# Shaping a minibinder against a Nocardia DUF6801 protein

The binder covers a surface built mostly from β-strands and the loops beside them. Nonpolar side chains form its middle, with polar and charged groups around them. The target is a DUF6801 domain-containing protein from Nocardia, possibly just one domain of it, and the binder is a 67-residue minibinder. Every structure and every statement about binding here comes from computation, not from experiment.

Target sequence: MVIATTGTVTITAAAVFGSGAANADTPVDRTFDVSCTDPKLAGTITATVTGDLPASVPAGAEFNGLTFEYTAVFGPELAKAIRARGGSSAVGLFGTQIHTKDSAGSFKVSADVDARSPSVPLPPTDIPMSFQGSGIFPLRAPNTPGPATVVLASAGVIRALLDTQVNIASPCSFRSSGADRILGGFTVQ

Starting binder sequence: DDDEDEEDENDDQFEEFWYYMEEKVLEKKENGEPIDFKKIAKEFMDEDDPKFNYYLRIFKRNADFFL

Backbone model:
């Protein structure tokens, strides 16, 4: 469990995983491409998620997970689309889910992920825009002891809330550079 | 991972679902009609589809800008 810190605090786990958050056993460090197709907000985002997961969790236990951090870089076309709506600043929001599966792949617990950035100035030029923030992903361990995996859903929504109160939303696809969106895992005891 | 396979092969399906839901929700809002997200979603895809609740929940949590 990470207490109140957005993952910038290093707390050494004992002999299992070395440095990182205290008692954190599985570091999360994944980069995703996010493809959005809404004509008003079409483009790509490169997103990186970092954080930690506990090495083990009792069967069926709820845990608030670890604080994670993200950085999302909006490519120039998506940044241009946001700037075309006017205003001087925007808040970025990401909505998706995290799924947990047991060793048999038969247990699936959905947790909602809503990541909100601070307000970001909208520069007058078509340069990439960067949003960053943090969140907590609460999870429930499967009831079956053994390894469990934590997987980011491929479907999600990107939103931009402008200071002019204009809202833009686009359905998006999260794509890993690998075959899946596994963030990490833990052992169910 | 069944989500993994479906998500990779069916990225376009979520986008089509979103556009269908957006169109219907906006129509009901413009007409002052009650909005039943699940009923509308069932017009697009089978309720027994393993992605049904997953897609619907993402839409519902992000539909506040329609309302």

In the starting model, the binder's first and third helices cover the target's A155, V157 and P171. The first helix also reaches the target's T37 and D38, while the third meets its Q97, H99, D112, D114 and R159. An acidic binder loop lies near the target's R181.

Each step applies a mutation to the working design, meaning the best binder so far, and compares the two. Mutations always name binder residues.

## 1. R61A

Binder R61, on the third helix, lies against the target's D112 and forms salt bridges with D112 and D114. Alanine cuts it back to a methyl group.

The predicted effect of R61A is reduced engagement with the target, so it is dropped. The model cannot place the variant reliably. Alanine has neither charge nor reach, so losing the pairing with the aspartates is the likely cause.

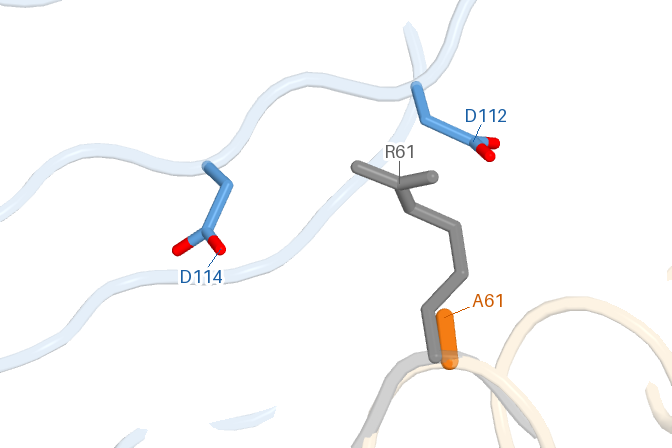
R61A beside target D112 and D114, with the old side chain in gray, the new one in orange and target residues in blue. These views use one predicted model apiece and draw its polar contacts as dashes; a bond that most other predictions lack is treated as absent in the text.

## 2. F65T

Binder F65, further along the same helix, rests on the target's N167 and A169. Threonine is smaller and more polar.

On this prediction, F65T would leave binding about the same, and the working design stays. T65 keeps those contacts and adds target R159, while the binder shifts and its D11 leaves target S173. An aromatic ring seems dispensable here.

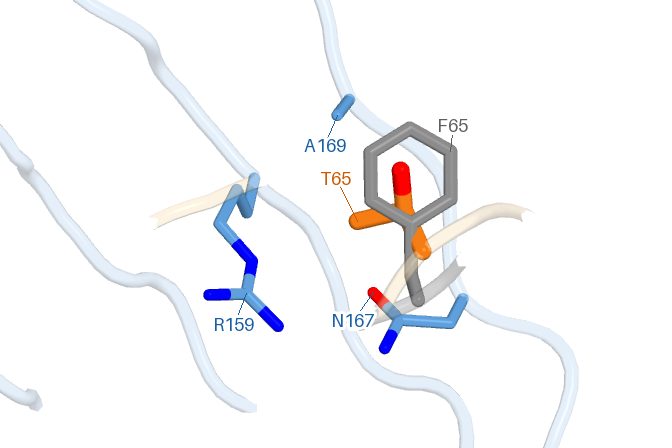
F65T with target R159, N167 and A169.

## 3. F14Y

Binder F14, on the first helix, covers the target's A155, G156, V157 and P171. Tyrosine adds a hydroxyl to the tip of the ring.

The F14Y variant is predicted to bind worse and is set aside. No dependable arrangement of the complex emerges. This largely nonpolar patch may offer the hydroxyl neither room nor a hydrogen-bond partner to replace water.

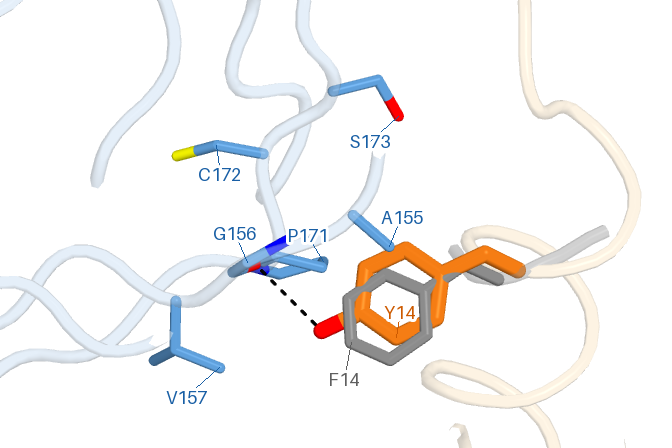
F14Y with target A155, G156, V157 and P171.

## 4. E22D

Binder E22, also on the first helix, sits close to the target's D38, another negative charge. Aspartate keeps the charge on a shorter side chain.

Predicted affinity for E22D falls sharply, so E22 stays. The variant's placement is uncertain, and the original contacts do not explain so large a loss. Aspartate favors helices less than glutamate does, which may contribute.

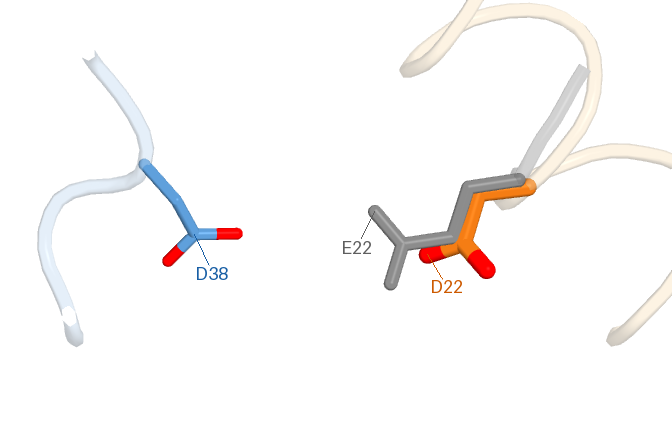
E22D near target D38.

## 5. D3E

Binder D3, in the opening loop, has no lasting contact with the target. Glutamate lengthens it by one carbon.

The expected effect of D3E is that binding gets neither stronger nor weaker, and it is not kept. E3 now reaches target F107, while binder D11 loses touch with target S173. A contact from a presumably mobile loop may be worth little.

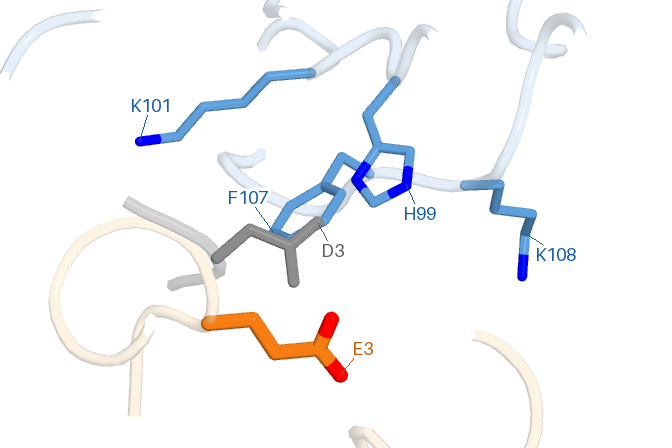
D3E with target H99, K101, F107 and K108.

## 6. E7Q

Binder E7, in the same loop, forms a salt bridge with the target's R181. Glutamine has a similar shape but no charge.

In the model, E7Q looks like neither a better nor a worse binder, so the working design stands. Q7 only grazes target R175. The binder shifts, and its D11, R57 and N62 lose packing against target S173, D112 and R159, respectively. The salt bridge appears expendable, perhaps because water screens it.

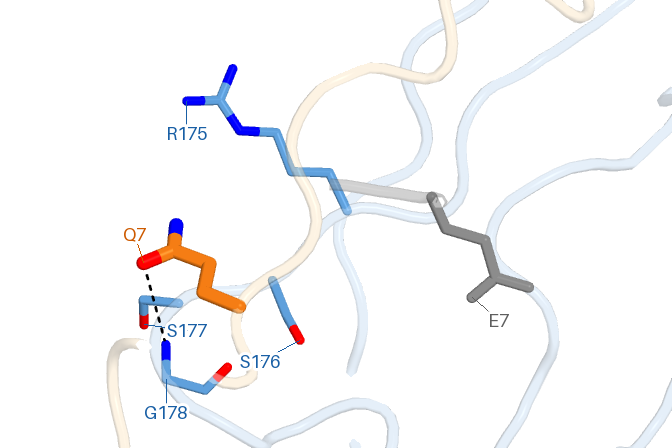
E7Q with target R175, S176, S177 and G178, the old binder overlaid on the new pose.

## 7. Y54F

Binder Y54, on the third helix, sits against the target's Q97, H99, A153 and A155 and hydrogen-bonds to the A155 backbone. Phenylalanine removes its hydroxyl.

The computed effect of Y54F is improved engagement, and it enters the working design. F54 keeps the same neighbors without the hydrogen bond. Binder N10 now meets target S173. Binder D11 exchanges its packing against S173 for a backbone hydrogen bond and also touches target A155, which binder I58 leaves.

The hydroxyl may have cost more to shield from water than its bond repaid, or may have kept the binder's loop from settling.

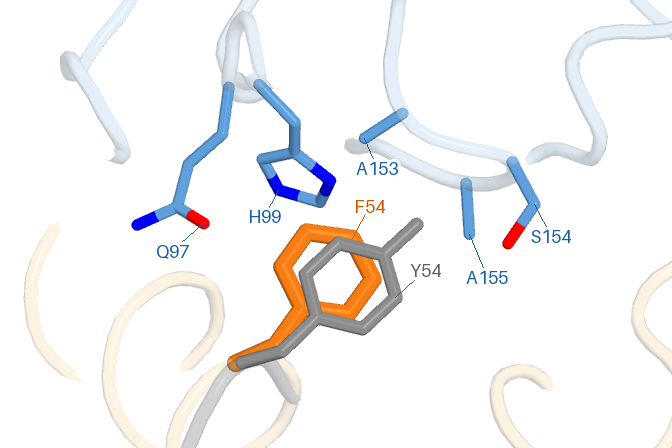
Y54F with target Q97, H99, A153, S154 and A155.

## 8. D3K

Binder D3 still has no regular partner on the target. Lysine reverses its charge.

On this prediction, D3K would make no real difference to binding, and it is left out. K3 finds no stable contact either, and binder N10 slips off target S173. The charge here seems too far from the interface to matter.

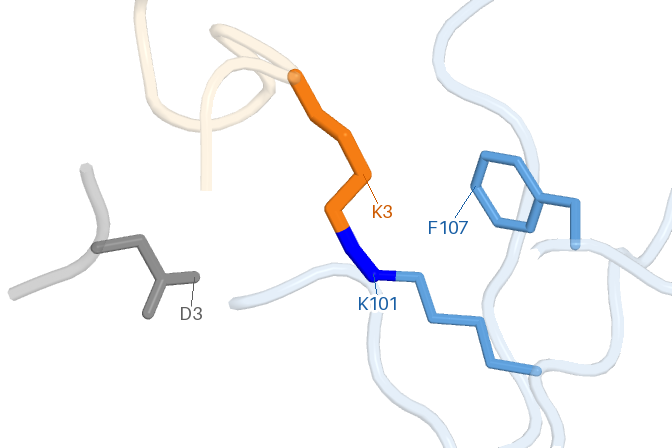
D3K with target K101 and F107, the old binder overlaid on the new pose.

## 9. D3E

The unengaged binder D3 again becomes glutamate, this time with F54 present.

This D3E variant is expected to bind about as well as the working design, which is unchanged. E3 makes no persistent contact, suggesting that its meeting with target F107 in step 5 is incidental.

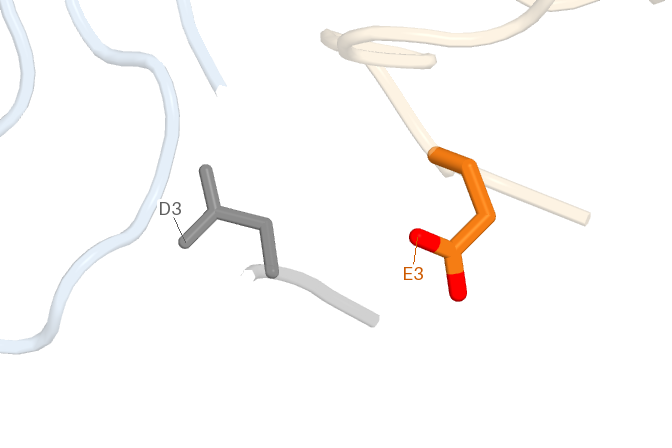
D3E with the old binder overlaid on the new pose and no target residue near enough to draw.

## 10. N10S

Binder N10, in the loop before the first helix, leans on the target's S173 and R175. Serine is shorter but still polar.

Predicted affinity for N10S stays about the same, and N10 is retained. S10 only brushes those residues, so close packing here appears to add little.

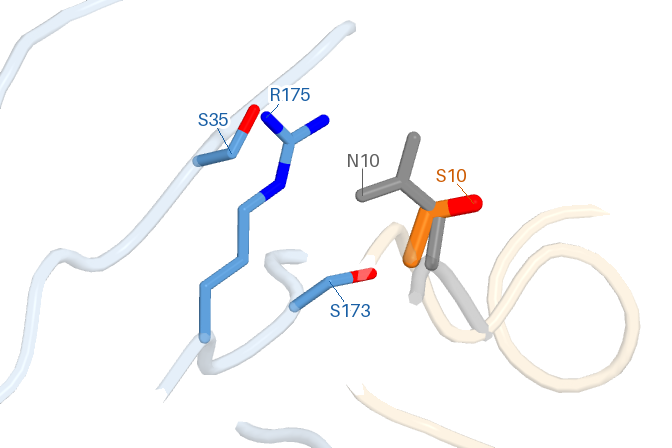
N10S with target S35, S173 and R175.

## 11. N62D

Binder N62, on the third helix, lies against the target's V157 and R159. Aspartate keeps its approximate shape and adds a negative charge.

The expected effect of N62D is much weaker binding, so it is discarded. The model finds no convincing way to seat the variant. Although target R159 offers an opposite charge, stripping water from a carboxylate beside nonpolar V157 may cost more than any pairing returns.

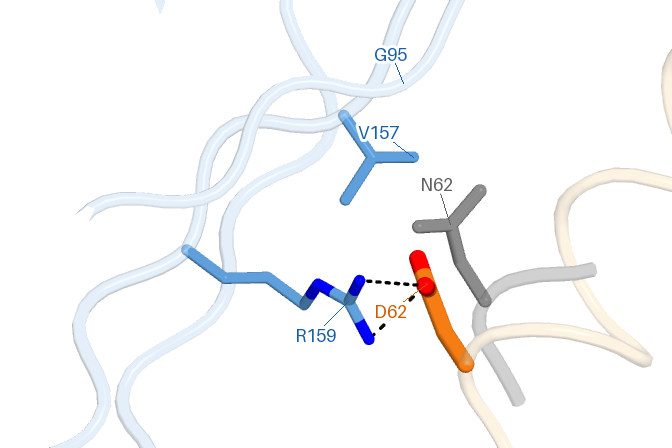
N62D with target G95, V157 and R159.

## 12. E15W

Binder E15, early in the first helix, hydrogen-bonds to the target's T37 and S173 and rests against T37 and P171. Tryptophan brings a large aromatic side chain.

The E15W variant looks like a worse binder in the model and is not adopted. W15 still touches target T37 and P171, but the hydrogen bonds disappear. Binder N10 and R57 also lose packing against target S173 and D112, respectively. The bulky ring may keep the surfaces from fitting closely.

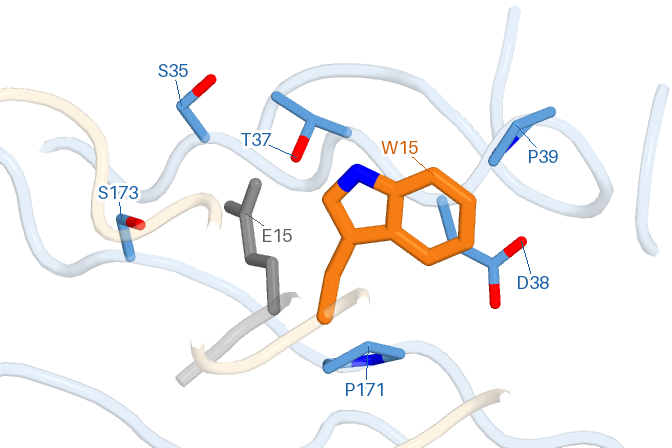
E15W with target T37, D38, P171 and S173.

## 13. R61Y

Binder R61 still lies against the target's D112 and pairs with D112 and D114. Tyrosine is large but uncharged.

The modelled effect of R61Y is reduced engagement, so arginine stays. Y61 makes only glancing contact with target D112, the salt bridges are gone, and binder N10 leaves target S173. Since both small and large neutral replacements fall short, the positive charge is probably what counts.

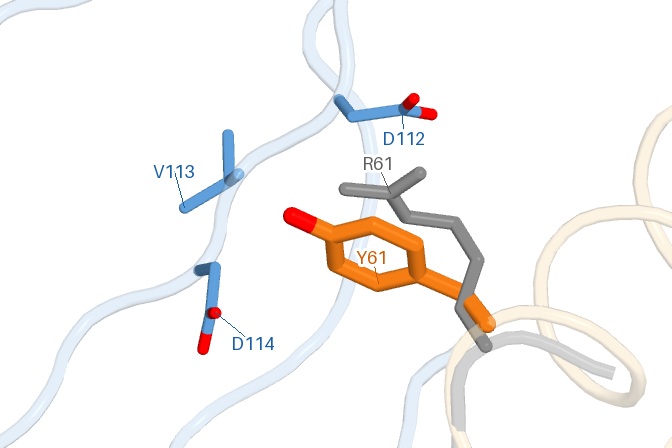
R61Y with target D112, V113 and D114.

## 14. F14T

Binder F14 covers the target's A155, G156, V157 and P171. Threonine replaces the ring with a short, branched, polar side chain.

On this prediction, F14T would make binding far weaker, and F14 remains. The variant has no trustworthy placement. Threonine probably leaves the patch poorly covered. Together with F14Y, this suggests a need for both bulk and a nonpolar surface.

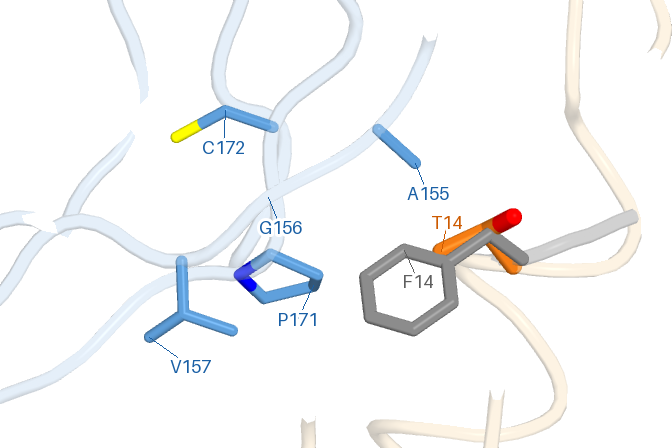
F14T with target A155, G156, V157 and P171.

## 15. E15P

Binder E15 hydrogen-bonds to the target's T37 and S173 and touches T37 and P171. Proline is compact and uncharged, and its ring restricts the backbone.

The E15P variant is predicted to bind far better, and it becomes the working design. P15 keeps the packing against target T37 and P171 without the hydrogen bonds. The binder shifts, bringing its I58 against target Q97. Binder F14 leaves target G156, binder F65 leaves target A169, and binder Y19 loses its bond to the target's D38 backbone.

Tryptophan also removes the charge, so that alone is unlikely to explain the gain. Proline's small ring may fit more snugly, and near a helix's start its rigidity can help set the backbone with little disruption.

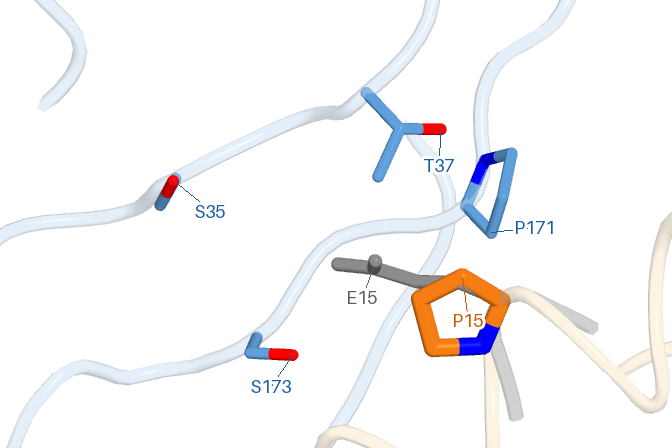
E15P with target S35, T37, P171 and S173.

## 16. F54Y

Binder F54 rests against the target's Q97, H99, A153 and A155. Tyrosine restores the original hydroxyl, now with P15 present.

Predicted affinity for F54Y drops steeply, so F54 stays. Y54 keeps those neighbors and hydrogen-bonds to the backbone of target S154 and A155. The binder shifts, gaining contacts from its D8, F14 and Y19 to target R181, G156 and D38, respectively. However, its P15 and Y19 lose their contacts with target T37, and its I58 leaves target T96.

Satisfying the hydroxyl may pull the binder out of a better fit. As in step 7, the extra hydrogen bonding comes with weaker predicted binding.

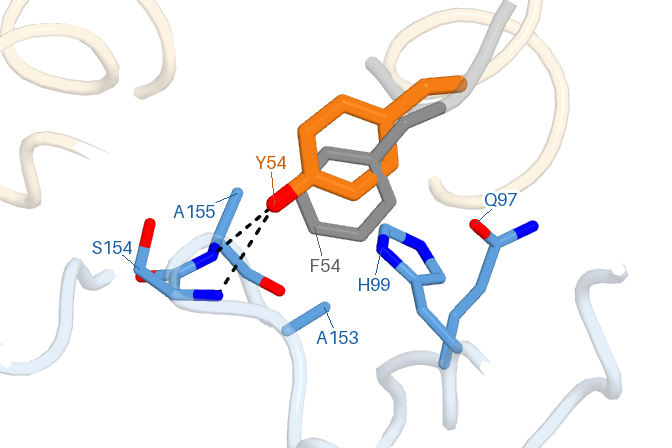
F54Y with target Q97, H99, A153, S154 and A155.

## 17. D3K

Binder D3, which has no settled contact with the target, becomes lysine again, now alongside P15 and F54.

The expected effect of D3K is little change in binding, and it is not carried forward. K3 skims target S106, F107 and K108, and binder D8 gains a backbone hydrogen bond with target R181. These peripheral contacts seem to count for little.

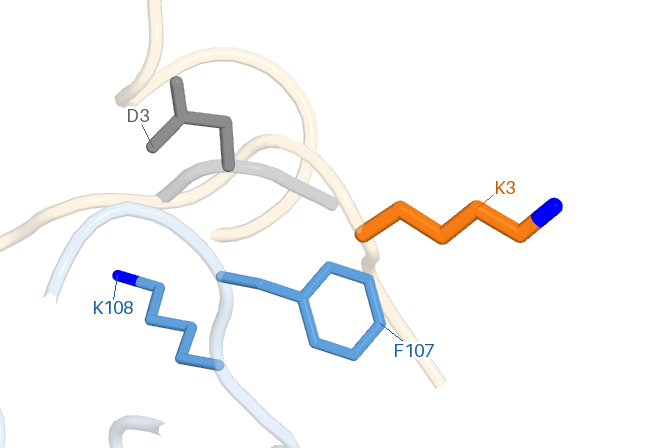
D3K with target F107 and K108, the old binder overlaid on the new pose.

## What this target wants from a binder

The best design carries E15P+Y54F. It is predicted to bind far better than the starting binder, and its interface is modelled with confidence.

Final binder sequence: DDDEDEEDENDDQFPEFWYYMEEKVLEKKENGEPIDFKKIAKEFMDEDDPKFNFYLRIFKRNADFFL

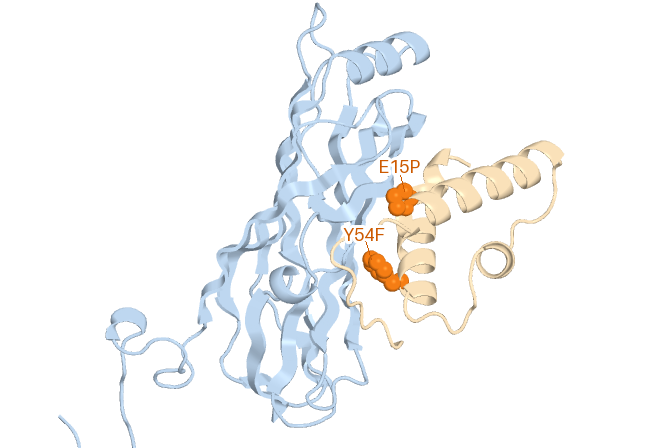
The final complex, with the target in pale blue, the binder in pale orange and the side chains changed from the start as orange spheres.

The predictions favor closely fitting nonpolar side chains at the center. They prefer phenylalanine at binder position 14, over target A155, V157 and P171, and at position 54, against target Q97, H99, A153 and A155. At position 15 they favor compact proline against target T37 and P171. Binder W18, Y19, I58 and F66 extend the contact surface, though no step tests them.

Charge is favored selectively. Arginine at binder position 61 suits target D112 and D114, and the untested binder R57 also pairs with D112. At position 62, neutral asparagine is preferred, and in the final model it hydrogen-bonds to target R159. At position 22, glutamate is preferred to aspartate, for reasons the contacts leave unclear.

The predictions argue against tyrosine at binder positions 14 and 54, threonine at 14, tryptophan at 15, aspartate at 22 or 62, and loss of the positive charge at 61. Positions 3, 7, 10 and 65 tolerate the mutations tried but gain nothing from them. Overall, the models favor a snug central fit and a well-placed positive charge over additional polar contacts.